Designing a minibinder for a bacterial ArsR-type protein

The starting design is a 65-residue, three-helix minibinder that lies against a bacterial HTH arsR-type domain-containing protein.

Target sequence: MFRRSTKCEMIMTKVKIYTDEQYKIARIAKALSHPVRVYILDYIANNTKTCCYSGDLHENLDIARSTLSEHLNELKKAELIQGEINPPYIKYCINRENWALAKALFGKFFED

Starting binder: SESIEELARRVLNNPRLKRKMKVLYEIAIIDDSDSSSSSSISDETLSEFALRVLSAFRIFQNLDN

The two are predicted to dock like this:
């Protein structure tokens, strides 16, 4: 039973009712709202077959490996990239299906 | 062709598109964050958010299917 409480009231106050499409676009926008993550996407997108190894990313970024892993996880949560574990290597590729969906959603979003 | 900065300016100068960008920011950034008043976002912060999102949109466009 849902009760009036401080915790429940705060949750209700933070949550706004948006459409499923708005939530989907927003999750993608969250992943894109950091310059390192935009760089990572651009790097992968310009590579052969739109894939790269995590070691190559690290060599081209002056950040800690744990920080890079956090950024890659954010992009995976948005489903913009997918990881393949090929021991001892981890390879990341553009998720082309979700990329095409994101392109369509943002194109429609910016139409007047 | 339109630069990302020109596109962002056009979006933020259109009241309808600016409201859409604010909604994206609210959902994307304020999901569990306890910032100040809910939808009070500076134009500078919204502009930075828009620039990052629109830069990625250009990347989407360069990856033809």
């Amino acid at each position: 039973m849902f009760r009036r409480s401080t915790k429940c009231e705060m949750i209700m106050t933070k949550v706004k009712i948006y459409t499923d499409e708005q939530y989907k676009i927003a999750r993608i926008a969250k992943a894109l709202s950091h310059p390192v993550r935009v760089y990572i996407l651009d790097y992968i997108a310009n590579n052969t077959k739109t894939c790269c190894y995590s070691g190559d990313l690290h060599e081209n970024l002056d950040i800690a490996r744990s920080t890079l892993s956090e950024h890659l996880n954010e992009l995976k949560k948005a489903e913009l990239i997918q990881g393949e574990i090929n021991p001892p290597y981890i390879k990341y590729c553009i998720n082309r299906e979700n990329w095409a969906l994101a392109k369509a959603l943002f194109g429609k979003f910016f139409e007047d | 062709s339109e630069s990302i900065e020109e596109l962002a300016r056009r979006v933020l100068n259109n009241p309808r598109l600016k409201r859409k960008m604010k909604v994206l920011y609210e959902i994307a950034i304020i999901d569990d964050s306890d910032s100040s008043s809910s939808s009070s976002i500076s134009d500078e912060t919204l502009s930075e958010f828009a620039l990052r999102v629109l830069s990625a949109f250009r990347i989407f466009q360069n990856l033809d299917n």

The binder's second helix runs past target Tyr18, Ala26 and Phe109. Its third helix covers the stretch around target Leu32 and Ser33, along with the helix bearing Trp99, Phe106 and Phe110. The structures and binding effects described here, however plausible, are computed rather than measured. Every edit is to the binder, and each mutant is built from and compared with the incumbent, the best design so far, which only an improvement replaces.

1. Should we worry that L63M might wreck binding? No, it is predicted to leave binding about the same, so the starting design stays. Near the end of the binder's third helix, Leu63 rests against target Ala45 and Trp99. Methionine, also hydrophobic, keeps both partners and reaches target Ile94 without evident benefit.

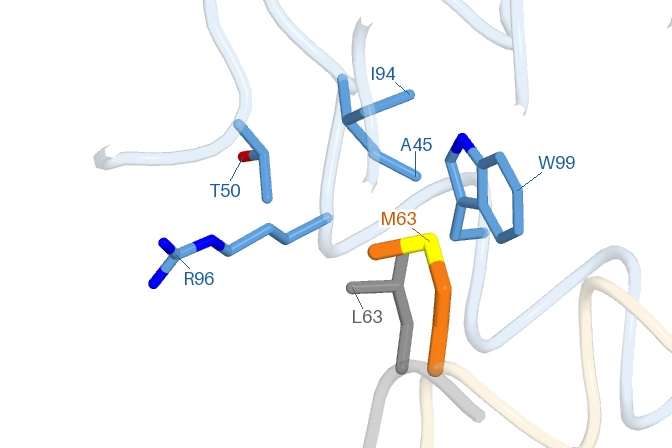
L63M, with the old side chain gray, the new one orange, and target residues including Ala45, Ile94 and Trp99 blue. Each close-up shows one of several predicted models, with close polar atoms joined by dashes; a bond that most other predictions lack is treated as absent in the text.

2. Is the F60M mutant worse at binding than the incumbent? No, it is predicted to be better, and it becomes the incumbent. In the third helix, Met60 meets the same target residues as phenylalanine: Trp99, Ala102, Lys103 and Phe106. A flexible chain may fit among them more easily than a rigid ring. Elsewhere, binder Lys20 gains a hydrogen bond to the backbone of target Glu111, while binder Phe49 leaves target Ala29.

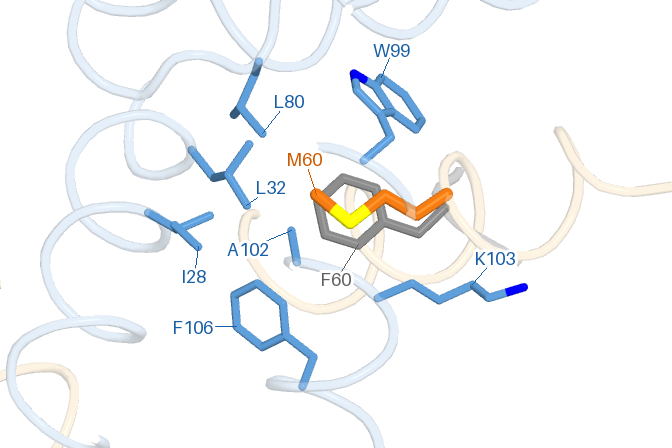
F60M among target Trp99, Ala102, Lys103 and Phe106.

3. Is binding lost with V11I? Yes, predicted binding declines. Val11, in the first helix, has no stable target contact in the incumbent, whereas isoleucine reaches target Phe110. However, binder Arg52 loses target His34 and binder Met60 loses target Lys103, so the extra bulk may shift how the binder sits.

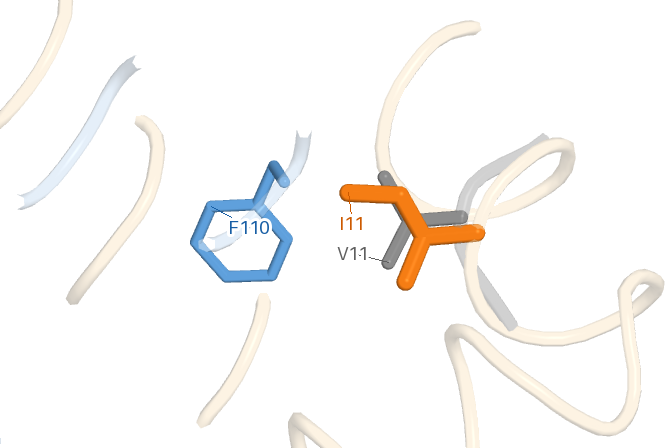
V11I beside target Phe110, with the old binder laid onto the new pose.

4. With A56T, does the binder become less sticky toward the target? Yes, it is modelled as less sticky. Both side chains touch target Leu32 from the third helix, and binder Phe49 even regains target Ala29, so the contacts do not explain the decline. Threonine's branched, polar side chain may suit this snug helical site poorly.

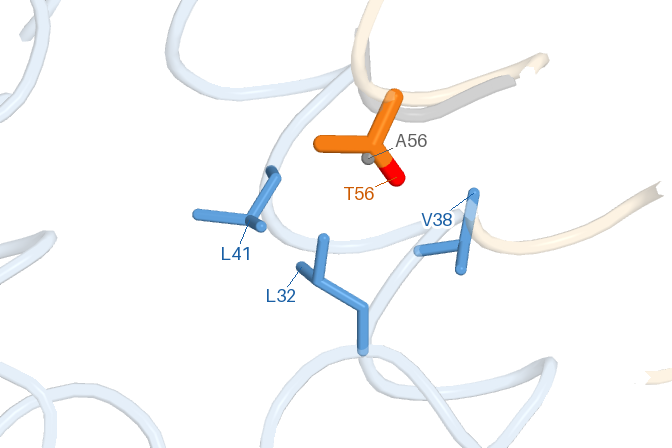
A56T near target Leu32, Val38 and Leu41.

5. Is there reason to fear that L63Q harms binding? Yes, binding is predicted to worsen. The incumbent's Leu63 leans on target Trp99. Glutamine keeps that contact, touches target Ala45 and hydrogen-bonds to its backbone. Since methionine is tolerated here, the new bond probably fails to repay the cost of partly burying a polar amide.

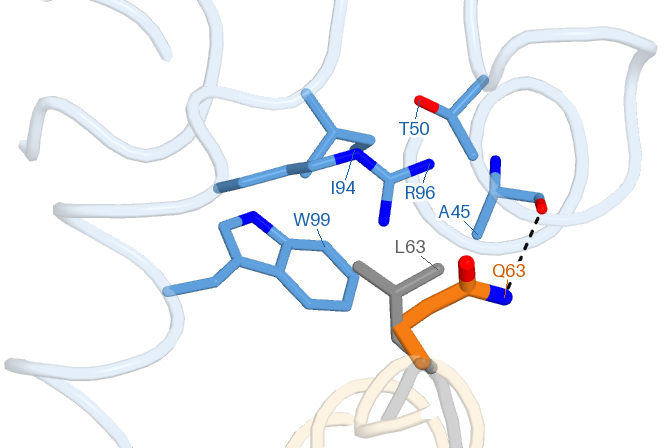
L63Q with target Ala45, Ile94 and Trp99.

6. Does the R16V+F49L mutant bind less well than the incumbent? Yes, it is expected to be worse. In the second helix, Val16 settles against target Asp112, which arginine only grazes. In the third, Leu49 gives up phenylalanine's contact with target Ser33. Binder Ala28 also loses target Ala26 and Lys30, and binder Arg52 loses target His34, despite new packing elsewhere on target Phe110 and Lys103. Neither edit can be blamed alone.

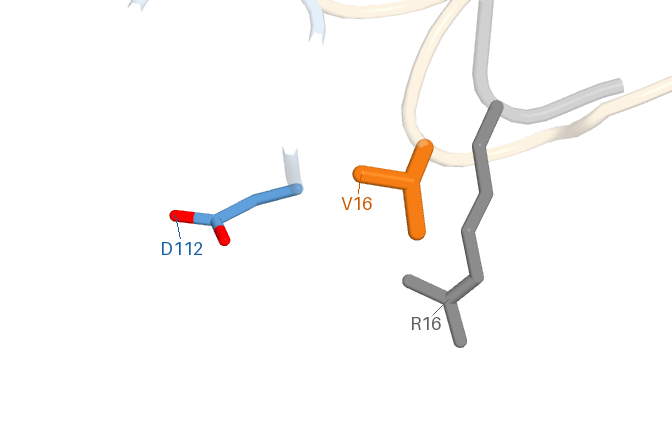
R16V next to target Asp112.

7. Does D31Y cost any binding? Yes, computed binding declines. Asp31, in the second helix, has no lasting partner on the target, while tyrosine lies across target Tyr23, Ala26, Arg27 and Lys30. Binder Ala28 loses target Ala26, which suggests that the ring makes room for itself at the expense of existing packing.

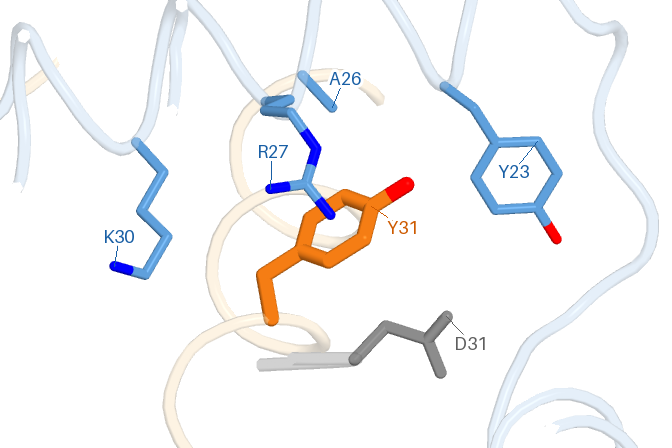
D31Y with target Tyr23, Ala26, Arg27 and Lys30, the old binder overlaid on the new pose.

8. Does D32Q make the binder less sticky? No, it is predicted to be about equally sticky, and Asp32 stays. This second-helix aspartate forms a salt bridge with target Lys30, whereas glutamine only brushes that lysine and target Tyr23, Ala26 and Arg27. The bridge seems dispensable, as charge pairs exposed to water often are.

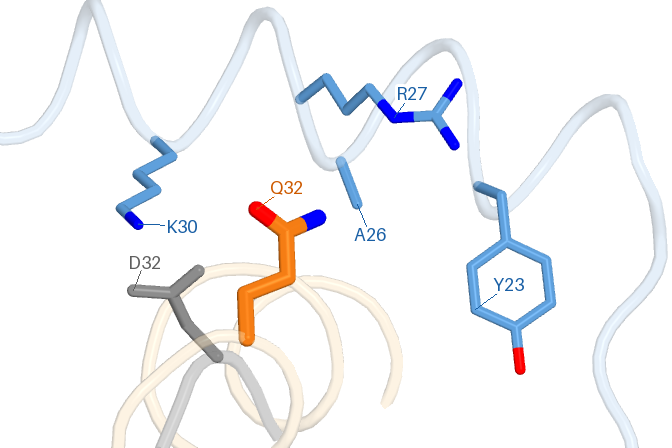
D32Q near target Tyr23, Ala26, Arg27 and Lys30.

9. Should we be concerned that I29N+D32Q might damage binding? Yes, binding is predicted to worsen. In the second helix, Asn29 loses isoleucine's faint contact with target Ser33, and Gln32 again gives up the salt bridge to target Lys30. Because D32Q alone is tolerated, suspicion falls on I29N or the combination. Asparagine may support this part of the helix less well.

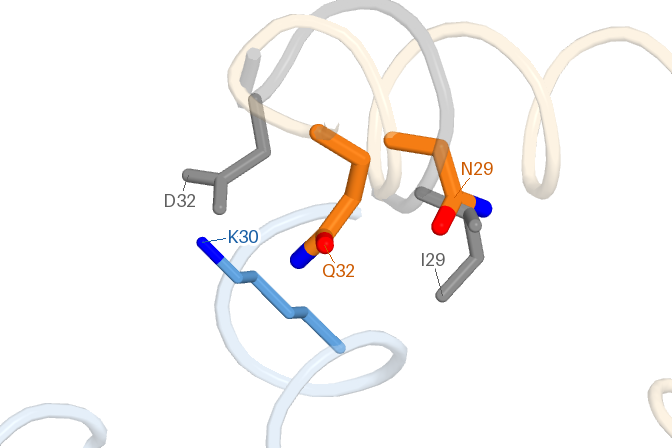
I29N+D32Q with target Lys30, the old binder superimposed on the new pose.

10. Is the A56V+F57G mutant a poorer binder than the incumbent? Yes, it is predicted to be far poorer. In the incumbent's third helix, Ala56 meets target Leu32, and Phe57 covers target Lys103, Phe106 and Gly107. The mutant cannot be placed reliably on the target, so its contacts are unknown. Valine could crowd its site, and glycine removes a ring and may loosen the helix, but their effects cannot be separated.

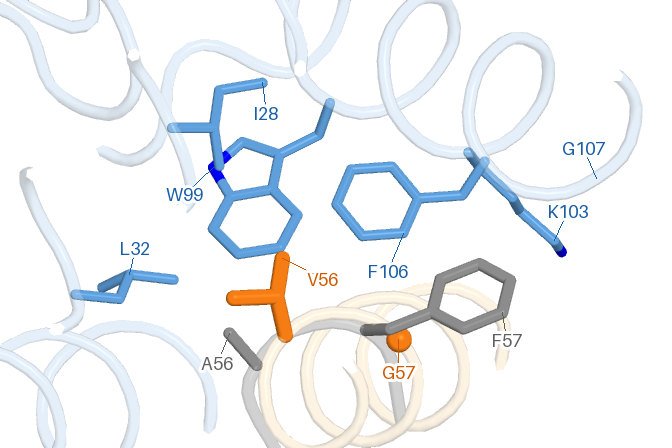
A56V+F57G with target Leu32, Lys103, Phe106 and Gly107.

11. Is binding lost with E26Y? Yes, modelled binding declines. From the second helix, Glu26 hydrogen-bonds to target Tyr18. The replacement tyrosine finds no steady partner, and binder Ala28 slips off target Ala26. The mutant appears to surrender a polar contact for bulk it cannot use.

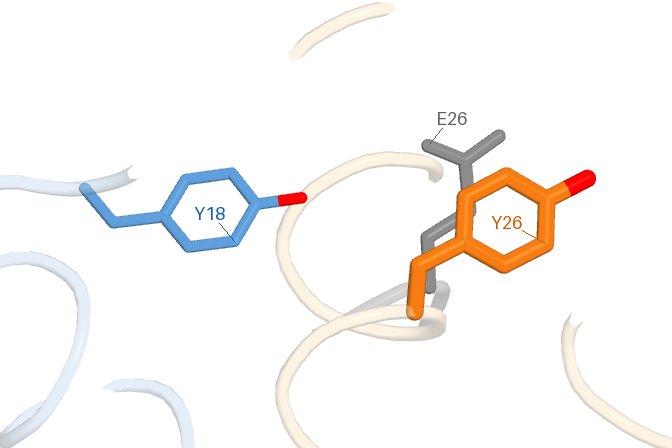
E26Y beside target Tyr18.

12. With R52N, does the binder cling less well to the target? No, it is predicted to become stickier, and the edit joins F60M in the incumbent. Arg52, in the third helix, lies along target Ser33, His34 and Pro35, and asparagine keeps Ser33 and His34. Binder Phe49 regains target Ala29, although the hydrogen bonds from binder Lys20 to target Glu111 and binder Glu26 to target Tyr18 disappear. A short, neutral, polar side chain may fit this target loop better.

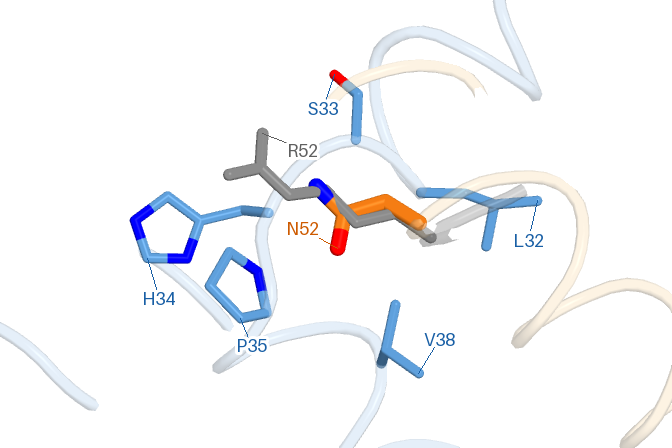
R52N alongside target Ser33, His34, Pro35 and Val38.

13. Should we worry that V23T+Q61K might spoil binding? No, the pair is expected to enhance it, and both edits enter the incumbent. Thr23, in the second helix, rests on target Tyr18 as valine does. Lys61, in the third, skims target Lys103 as glutamine does. These unchanged contacts do not explain the gain, and neither edit can take sole credit.

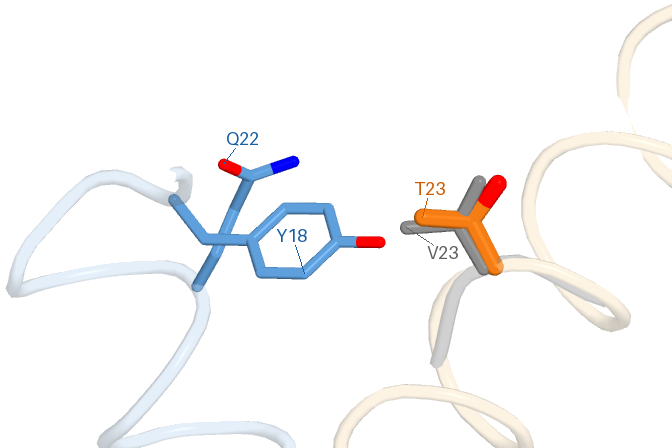
V23T near target Tyr18 and Gln22.

14. Is the F57Y mutant worse at binding than the incumbent? No, they are predicted to be comparable, so Phe57 stays. Both rings lie against target Lys103, Phe106, Gly107 and Phe110. The shared aromatic surface seems to do the work, with the hydroxyl making little difference.

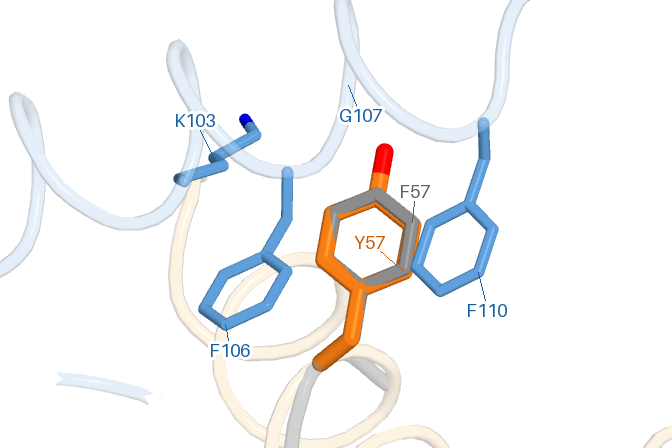
F57Y with target Lys103, Phe106, Gly107 and Phe110.

15. Does binding drop with A56G? Yes, it is computed to decline. Alanine's methyl group nestles against target Leu32, while glycine hardly reaches target Leu32 or Val38. Binder Asn52 gains a hydrogen bond to the backbone of target Ser33 but loses target Val38, and binder Phe57 loses target Gly107. With threonine also worse, alanine seems to offer a suitable mix of small size and helix support.

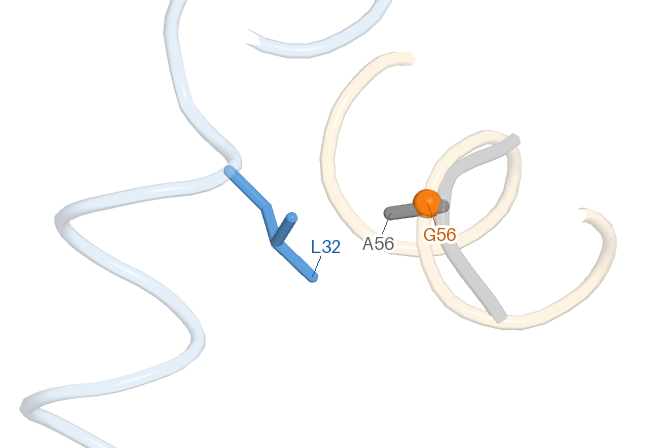
A56G beside target Leu32.

16. Does I4A leave the binder less sticky? Yes, it is predicted to be less sticky. Neither residue at this first-helix position holds onto the target, and the only contact change is that binder Leu17 gains target Phe110. That does not explain the decline, though isoleucine may help hold the binder's own fold together.

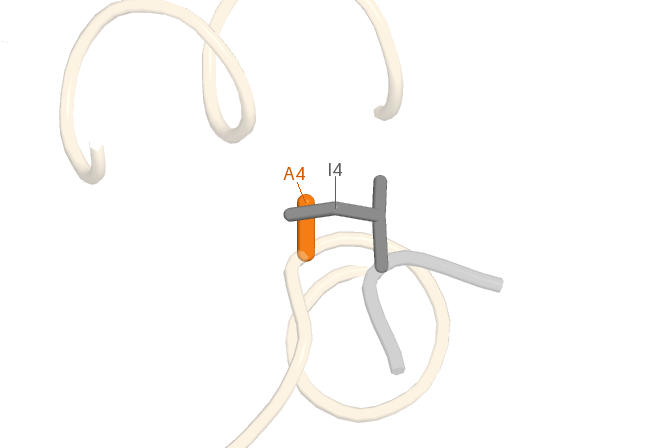
I4A, with no target residue close enough to be drawn.

17. Is there cause to worry about K20A? Yes, binding is predicted to worsen greatly. From the second helix, Lys20 lies against target Phe109 and hydrogen-bonds to its backbone. Alanine keeps the packing but cannot make the bond, a likely reason for the drop. The third helix changes too: binder Phe57 loses target Lys103, and binder Met60 trades target Leu32 for Phe106.

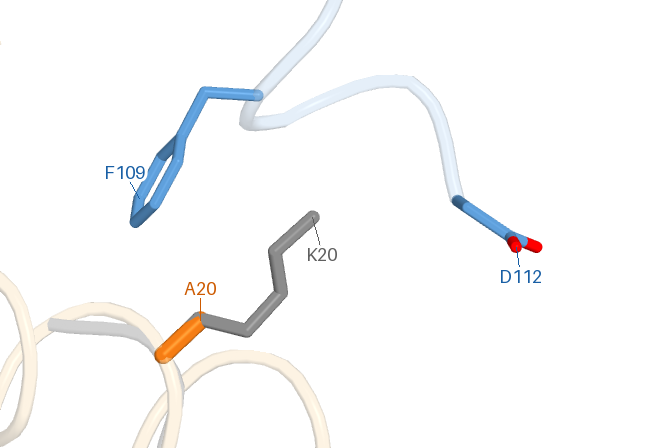
K20A near target Phe109 and Asp112.

18. Does the N52M mutant bind worse than the incumbent? Yes, it is modelled as far worse. In the incumbent, Asn52 touches target Ser33, His34, Pro35 and Val38. Methionine retains only Ser33 and His34, and binder Met60 again swaps target Leu32 for Phe106. As arginine also trails asparagine, long side chains seem to fit this loop poorly.

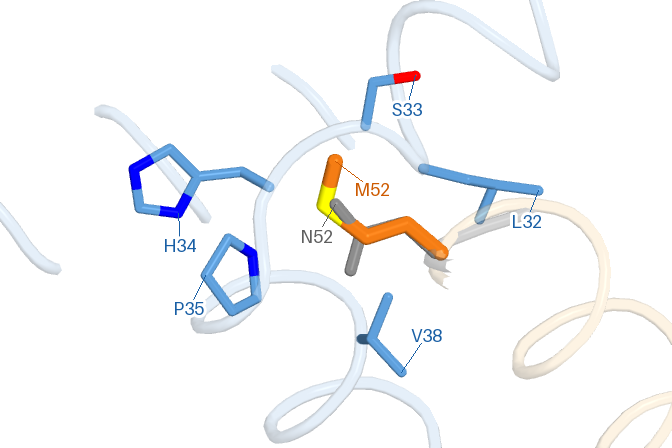
N52M with target Ser33, His34, Pro35 and Val38.

19. Is binding lost with F57L? Yes, predicted binding declines. Binder Phe57 spans target Lys103, Phe106, Gly107 and Phe110, whereas leucine reaches only Phe106. Binder Asn52, Val53 and Leu54 lose target Val38, Phe106 and Phe110 respectively, although binder Arg16 and Lys20 gain contacts with Phe110. Given that tyrosine is tolerated, this site appears to favor a broad ring.

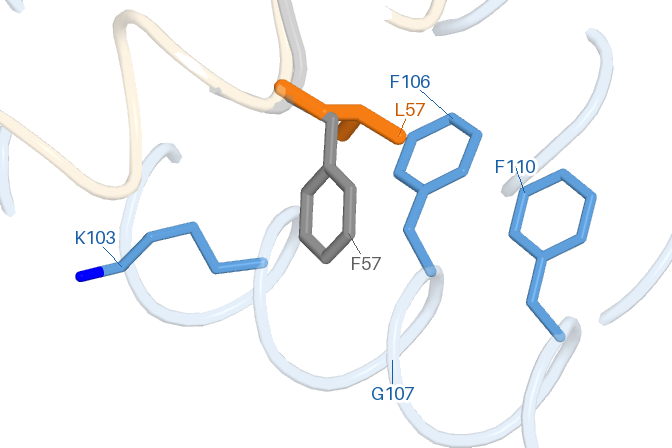
F57L among target Lys103, Phe106, Gly107 and Phe110.

The best design overall is mutant 13, which carries V23T+R52N+F60M+Q61K. It is predicted to bind far better than the starting design, and its interface is modelled with confidence.

Final binder: SESIEELARRVLNNPRLKRKMKTLYEIAIIDDSDSSSSSSISDETLSEFALNVLSAFRIMKNLDN

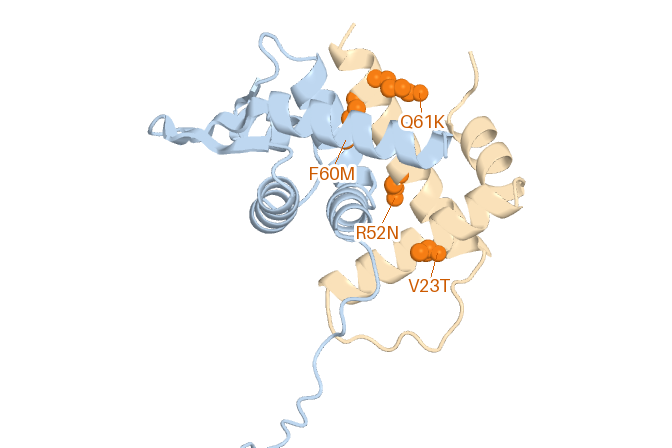
The whole final complex, with the target pale blue, the binder pale orange and the side chains changed by V23T+R52N+F60M+Q61K as orange spheres.

Against this target, the predictions favor a largely hydrophobic face built from the binder's second and third helices. On the third, they prefer an aromatic ring at 57 against target Phe106 and Phe110, methionine over phenylalanine at 60, and leucine or methionine at 63 beside target Trp99. They also favor alanine at 56 against target Leu32 and a short, polar asparagine at 52 against the target's Ser33 and His34 loop.

On the second helix, the predictions favor Lys20 for its hydrogen bond to the backbone of target Phe109. Binder Leu24 and Ile27 supply packing around target Ala26, though neither is tested by an edit. Binder Thr23 and Lys61 are supported only as a pair, and the salt bridge from binder Asp32 appears optional.

The predictions argue against long side chains at binder position 52, threonine or glycine at 56, removing the ring at 57, glutamine at 63, and tyrosine at 26 or 31. They also favor keeping Ile4 and Val11 in the first helix. Extra contacts alone do not reliably improve predicted binding, and the target seems to prefer side chains that fit without disturbing their neighbors.